Biochemist: The target is a DUF2642 domain-containing protein from an unclassified Paenibacillus, possibly just one domain of it, and the binder is a nanobody.

Target: MSIISNGNQILPGTAIYSLLKRHIGSIIYITTSTGNEEGQLMAFNANFLTITTTALETKYVLTAELVSFTFRS

Starting nanobody: QVQLVETGGGLVQAGGSLRLSCAASGNTFGIEVMGWYRQAPGKQRELVAAIRRDGSPTYADSVQGRFTISRDNAKNAVYLQMNSLTPEDTAVYFCNALQEDPYDPSSLTPYWGQGTQVTVSS

The two are predicted to dock like this:
């Protein structure tokens, strides 16, 4: 399932916030304006997502750079 | 504070099976994900399998079809059944748990076990 973010912040009470919260800890596949990212969704706030890549690197993906993302089970 | 204890590692011949177990103790409320990583000599630690509280598993491509992860939420335990083992599976296997932050449920805190050696001889 893929979701296009509308706006620069992920705020409580929005559908995108609820979606990310339901899938915290899942592998997320992210398309940004500059490329693709893949990793375990560790955290998020209004301004960025935190993922751990398969190589155990922490990456911060700015919400302003999100184009789409999907979760695979 | 979460402590993770692995058991079940050892020496096995190629084609054999092992079952790893890991139990979490301490403040275990909110453990959302449990799983296994491995690190072979000279290589980076890598994800093997993870399983969410709802039972949804994820596997690395290299183990898909051979390994099965499961968990017992009441015991805060995770298990890895490893079948059809090859020498390429030789590594230290680390239990991992991701716990919801009590002050921020949109954030997970990772905990790691000490690791258990799995050695697959040809």

How does it sit?

Structural biologist: All structures and binding outcomes here are computed, not measured, and numbering is sequential along each chain. In CDR3, Ser106 and Leu108 pair their backbones with the target's Phe44 and Met42, while Leu98 and Pro110 also contact Met42. Arg52 in CDR2 hydrogen-bonds to the target's Arg22, Ile24 and Ser26, and Val33 in CDR1 rests on its Gly25. Framework residues Tyr37, Arg45 and Trp112 gather around the target's Leu56.

Biochemist: True or false: Val33Leu/Leu108Phe would cost the nanobody some binding.

Structural biologist: True, much predicted binding is lost. Both substitutions add bulk, against the target's Gly25 and its Ile24 and Met42 respectively. Crowding is plausible, but the candidate has no reliable pose to inspect. The starting design remains the incumbent, our best so far.

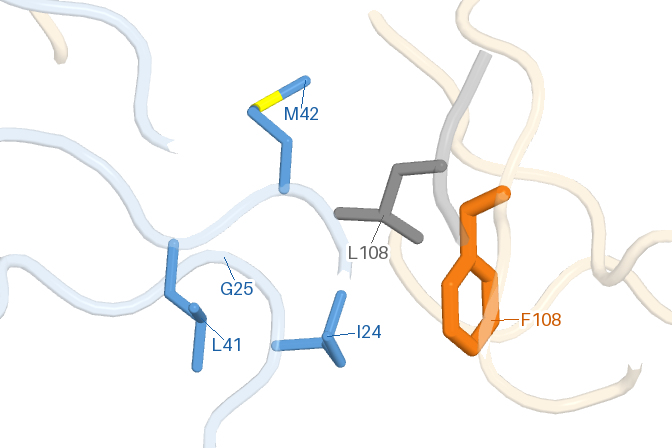
Leu108Phe near the target's Ile24 and Met42, with the old side chain gray, the new one orange and target residues blue. Here and below, any dashes link polar atoms that lie close in one sampled model; a bond that most other predictions lack is treated as absent in the text.

Biochemist: Would Arg52Ile/Pro105Leu help or hurt the interaction?

Structural biologist: Hurt, according to the prediction. Pro105 only grazes the target, but Arg52 donates hydrogen bonds that isoleucine cannot. I suspect that loss, though the candidate's placement is uncertain.

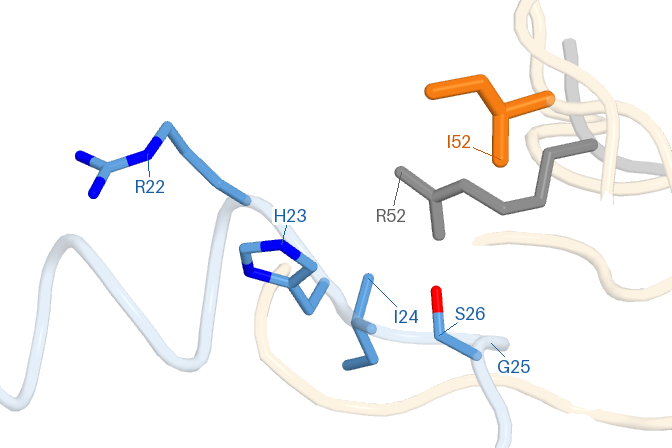
Arg52Ile beside the target's Arg22, Ile24 and Ser26.

Biochemist: Would ordering Ser56Arg/Thr58Tyr give me a better binder than I have now?

Structural biologist: Yes, a far better one is predicted, and it becomes the incumbent. In CDR2, Thr58 hardly reaches the target's Ile27, whereas tyrosine packs against both Ile27 and Arg72. A broad ring suits a branched hydrocarbon and arginine's long stem. Neither serine nor arginine at 56 makes steady contact, so tyrosine is the likelier contributor, although it isn't tested alone.

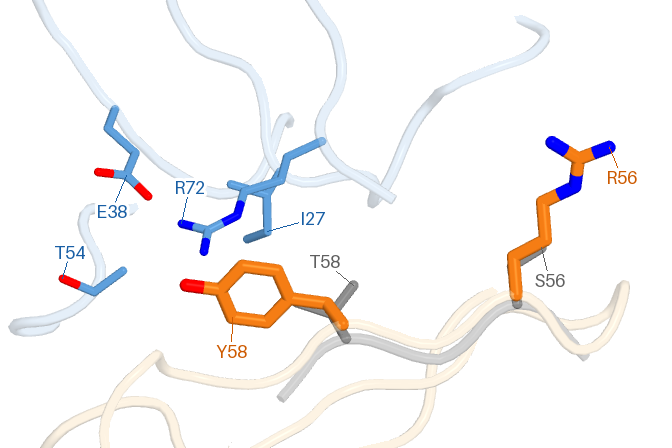
Thr58Tyr and Ser56Arg with the target's Ile27 and Arg72.

Biochemist: Can Arg52Lys/Tyr58Thr be regarded as beneficial for engaging the target?

Structural biologist: No, it is computed to be detrimental. Lysine preserves arginine's hydrogen bonds but no longer packs on the target's His23. Threonine gives up the ring's packing, and the nanobody's Asp61 loses a salt bridge to the target's Arg72. Keeping the charge at 52 apparently isn't enough to offset all that.

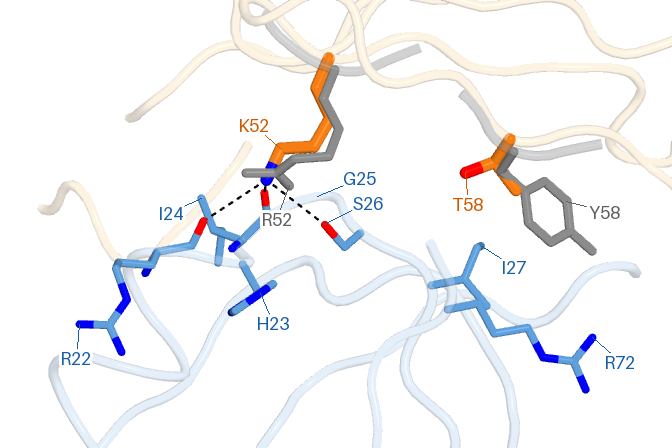
Arg52Lys and Tyr58Thr with the target's His23, Ile27 and Arg72.

Biochemist: If Val33Ser/Ser107Ala/Leu108Gly were made, would binding suffer?

Structural biologist: Yes, predicted binding suffers badly, and no dependable pose emerges. Ser107 makes little contact, but glycine removes the side chain covering the target's Ile24 and Met42, and serine puts a polar group against its Gly25. Lost hydrophobic contact is a reasonable guess.

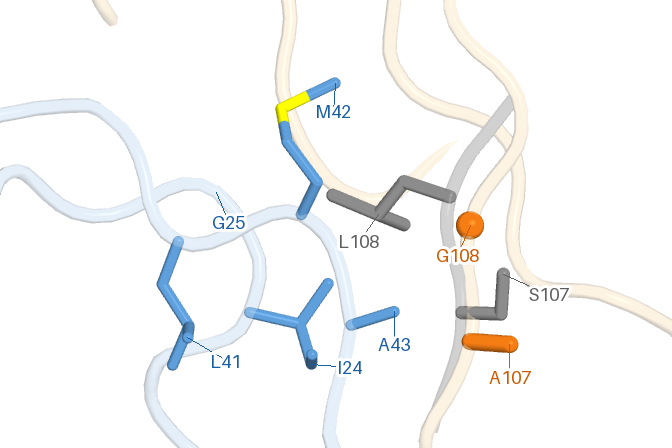
Leu108Gly and Ser107Ala near the target's Ile24, Met42 and Ala43.

Biochemist: True or false: Tyr59Arg/Leu98Ile would weaken binding.

Structural biologist: True, and sharply, in the model. Tyr59 in CDR2 only brushes the target's Arg72, and arginine might repel it. Isoleucine branches closer to the backbone than Leu98, so it may fit poorly against the target's Gln40 and Met42. Without a trustworthy pose, both ideas are conjecture.

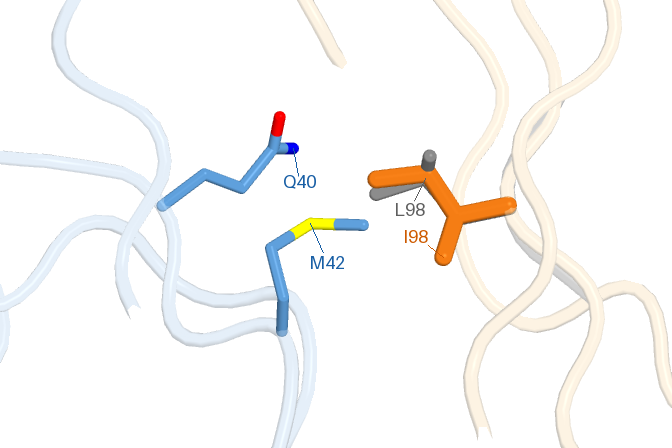
Leu98Ile, overlaid on the incumbent's pose, with the target's Gln40 and Met42.

Biochemist: Would Val33Ile/Leu98Phe/Leu108Trp help or hurt?

Structural biologist: The prediction is that it hurts greatly. All three enlarge side chains already in contact, and those at 98 and 108 share the target's Met42. That could overfill the interface, though the candidate cannot be placed with confidence.

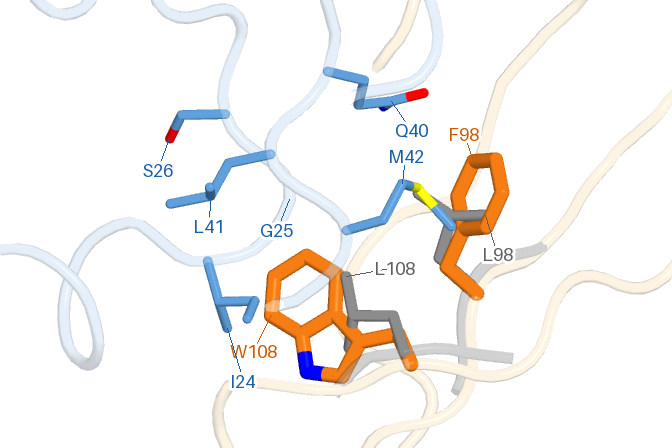
Leu108Trp and Leu98Phe, overlaid on the incumbent's pose, near the target's Ile24, Gln40 and Met42.

Biochemist: Would Leu98Phe/Pro110Gln be a better binder to order?

Structural biologist: No, expect a far worse one, with no convincing pose. Both original residues lie against the target's Met42. Phenylalanine demands more room, while glutamine swaps proline's rigid, nonpolar ring for a flexible, polar chain. Either could spoil that packing.

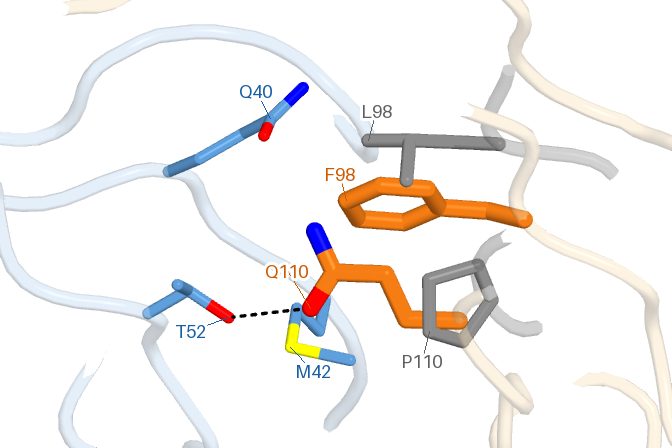
Leu98Phe and Pro110Gln near the target's Gln40 and Met42.

Biochemist: Is Arg52Val/Ser107Asn beneficial for engagement?

Structural biologist: No, it is predicted to be strongly detrimental. Asparagine gains packing on the target's Ala43, but valine scarcely reaches its Ser26, and all of Arg52's hydrogen bonds disappear. The small gain probably cannot repay that loss.

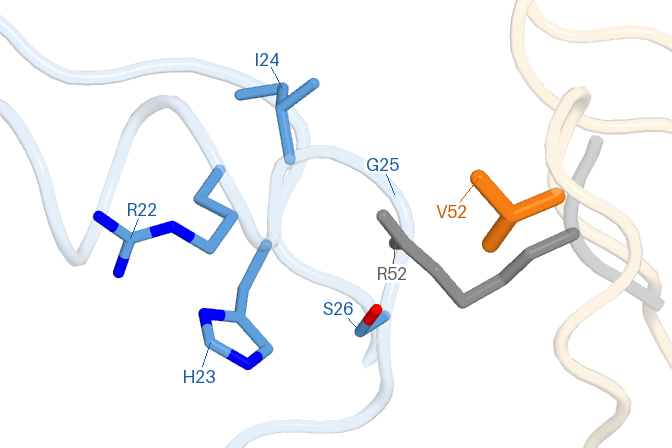
Arg52Val facing the target's Arg22, Ile24 and Ser26.

Biochemist: With Arg52Phe/Tyr58Thr, would binding suffer?

Structural biologist: Yes, severely, as modelled. Phenylalanine packs on the target's Gly25 and Ser26 but offers no hydrogen bonds, and threonine barely meets its Arg72. Lysine at 52 fares less badly alongside the same threonine, which suggests that a charged donor suits this site better than a ring.

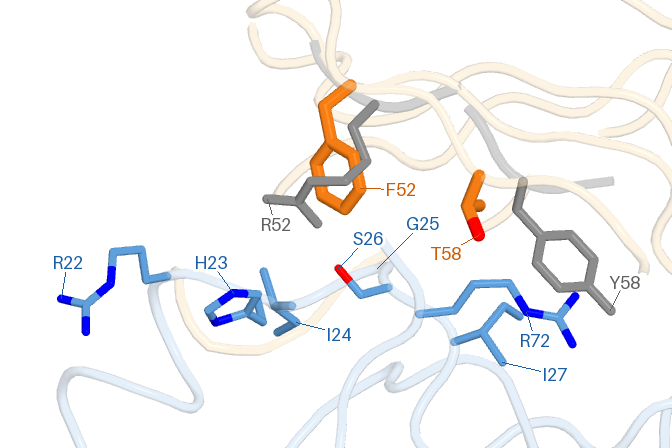
Arg52Phe and Tyr58Thr with the target's Gly25, Ser26 and Arg72.

Biochemist: True or false: Pro105Gly/Ser106Leu/Leu108Val would cost some binding.

Structural biologist: False; it gains predicted binding and becomes the incumbent. Leu106 gives up a hydrogen bond made by serine but keeps the backbone pairing with the target's Phe44, and its longer hydrophobic chain now reaches Tyr17 and Lys21 on the target's helix. Val108 retains leucine's contacts and adds the target's Gly25. Gly105 loses proline's packing on Lys21.

Nearby, the nanobody's Leu98, Glu100 and Ser107 gain packing on the target's Gly25, Ile24 and Ala43, respectively. CDR3 seems to settle closer, though no single substitution can take the credit.

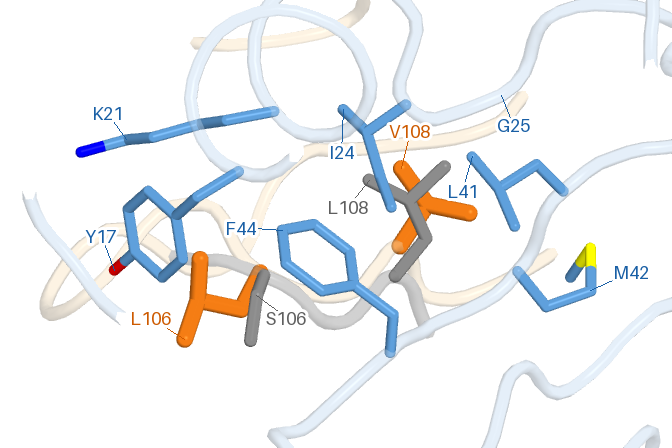
Ser106Leu and Leu108Val with the target's Tyr17, Lys21, Met42 and Phe44.

Biochemist: Does Tyr58Ile/Glu100Trp help or hurt?

Structural biologist: It hurts predicted binding considerably. Isoleucine lacks the ring that spans the target's Ile27 and Arg72, and tryptophan may be too large where Glu100 meets its Ile24. The pose is too uncertain to confirm either.

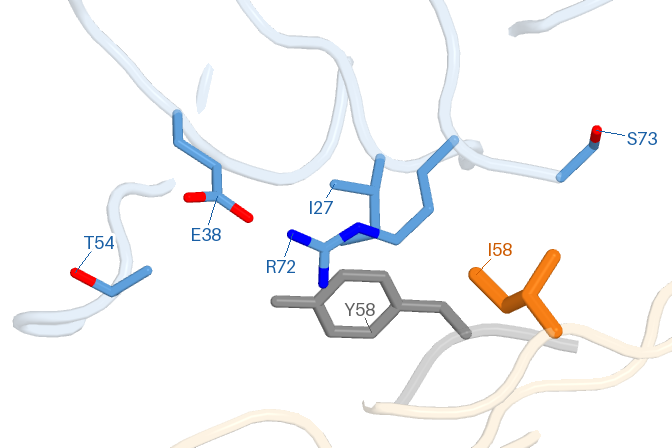
Tyr58Ile near the target's Ile27 and Arg72.

Biochemist: Would ordering Arg52Leu/Leu98Gln improve on the incumbent?

Structural biologist: No, it should be a far worse binder by the calculations, which find no settled pose. Leucine removes hydrogen-bond donors facing the target's backbone, while glutamine brings a polar amide to its Gly25, Gln40 and Met42, where leucine packs. Each site plausibly gets the opposite of what suits it.

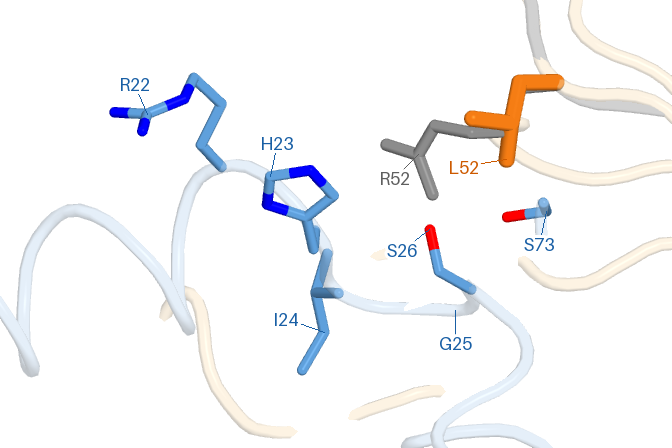
Arg52Leu, overlaid on the incumbent's pose, near the target's Arg22, Ile24 and Ser26.

Biochemist: Can Tyr58Lys/Leu98Ile/Leu106Ala be counted as beneficial?

Structural biologist: No, it is modelled as highly detrimental. Lysine brings positive charge toward the target's Arg72, isoleucine reshapes the contact with its Met42, and alanine is probably too short to reach its Tyr17. With no reliable placement, I can't apportion the damage.

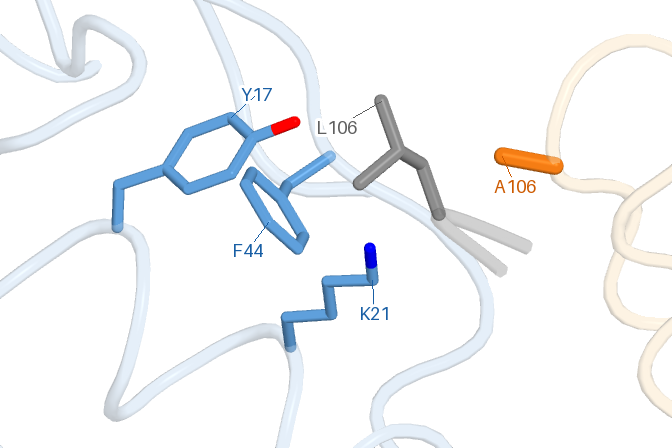
Leu106Ala, overlaid on the incumbent's pose, with the target's Tyr17, Lys21 and Phe44.

Biochemist: If Arg52Leu/Leu106Phe/Pro110Tyr were made, would binding suffer?

Structural biologist: Yes, heavily, in the prediction, and the pose is unresolved. Rings replace compact side chains against the target's Phe44 and Met42. They might crowd it, but Arg52's hydrogen-bonding group goes too, so this says little about phenylalanine at 106 alone.

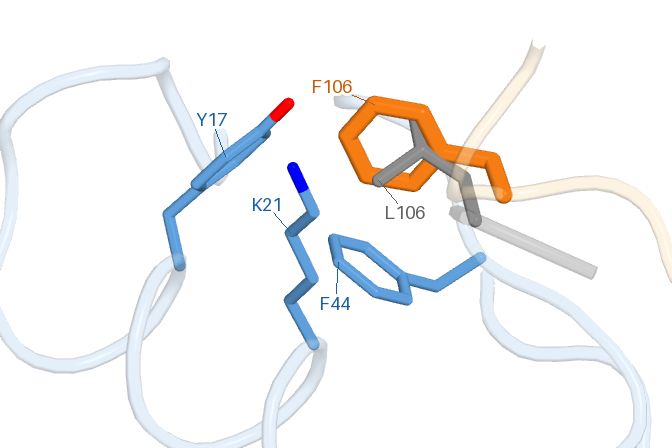
Leu106Phe, overlaid on the incumbent's pose, with the target's Tyr17, Lys21 and Phe44.

Biochemist: True or false: Tyr58Asn/Leu98Val/Leu106Ile would give up some binding.

Structural biologist: True, the predicted loss is large. Asparagine offers the target's Ile27 and Arg72 much less surface than tyrosine, and both leucines become beta-branched. Shape may matter as much as hydrophobicity there, although no credible pose is available to show it.

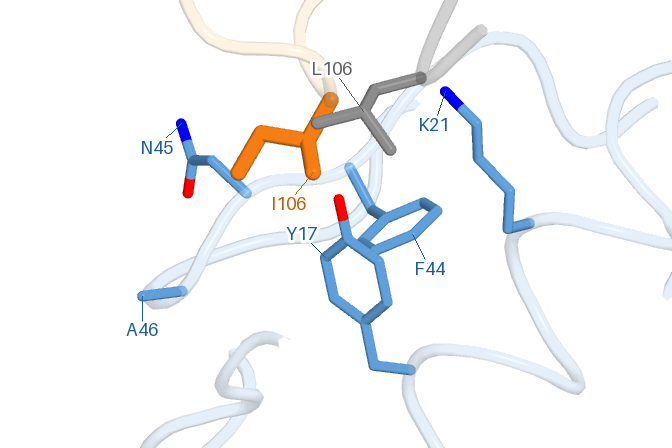
Leu106Ile near the target's Tyr17, Lys21 and Phe44.

Biochemist: Would Leu106Val/Ser107Glu/Val108Leu help or hurt?

Structural biologist: Hurt, the model says. The backbone pairing survives, and glutamate packs on the target's Ala43 as serine does. But Val106 falls short of the target's Tyr17, and both Leu108 and Leu98 lose its Gly25. I infer that the longer side chain belongs at 106 and the shorter at 108.

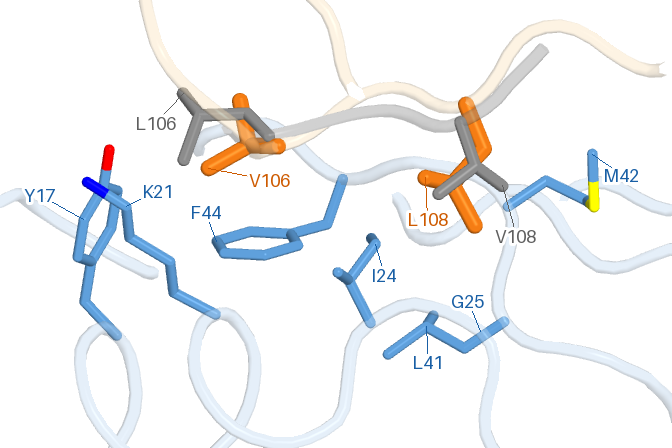
Leu106Val and Val108Leu with the target's Tyr17, Gly25, Met42 and Phe44.

Biochemist: Would ordering Glu32Lys/Asn96Gln get me a better binder?

Structural biologist: Yes, a better one is predicted, and it becomes the incumbent. In CDR1, Glu32 merely skims the target's Ile24; lysine packs on it and hydrogen-bonds to the backbone of its Arg22. An amine can donate to a carbonyl, as a carboxylate cannot. At the base of CDR3, glutamine's extra carbon turns a marginal contact into a hydrogen bond with the target's Gln40, on which Tyr37 now also packs. Arg52 loses its bond to the target's Ile24 backbone. Either substitution could drive the gain.

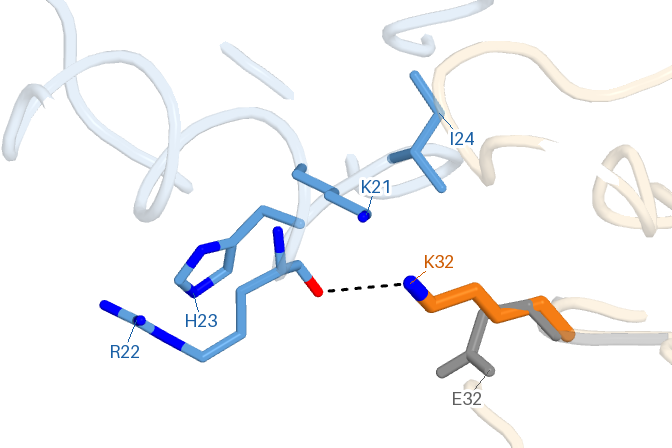
Glu32Lys beside the target's Arg22 and Ile24.

Biochemist: Which design is best overall?

Structural biologist: This incumbent, carrying Glu32Lys/Ser56Arg/Thr58Tyr/Asn96Gln/Pro105Gly/Ser106Leu/Leu108Val. Its modelled interface is confident, and its predicted binding is far better than the starting design's.

Final nanobody: QVQLVETGGGLVQAGGSLRLSCAASGNTFGIKVMGWYRQAPGKQRELVAAIRRDGRPYYADSVQGRFTISRDNAKNAVYLQMNSLTPEDTAVYFCQALQEDPYDGLSVTPYWGQGTQVTVSS

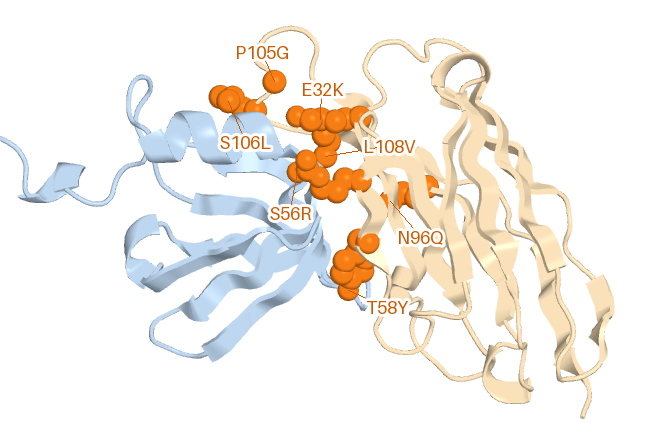
The final complex, target pale blue and nanobody pale orange, with side chains that differ from the start as orange spheres.

Biochemist: So what does this target want from a binder?

Structural biologist: The predictions favor a CDR3 that pairs its backbone with the target's Met42 and Phe44 and packs closely through aliphatic side chains: leucine at 98, leucine at 106 reaching the target's Tyr17, compact valine at 108 and proline at 110. Val33 rests on the target's Gly25, and the framework covers its Leu56.

Around that core, they favor tyrosine at 58 across the target's Ile27 and Arg72, lysine at 32 for its Arg22 backbone, and glutamine at 96 for its Gln40. Arginine stays preferred at 52, although in the final model it hydrogen-bonds to the target's Ser73 backbone instead, with Arg56 packing on the same serine.

Since substitutions come in groups, the cautions are inferences: avoid hydrophobic replacements for Arg52, losing the ring at 58, replacing Leu98, shortening Leu106, and putting either an aromatic residue or glycine at 108.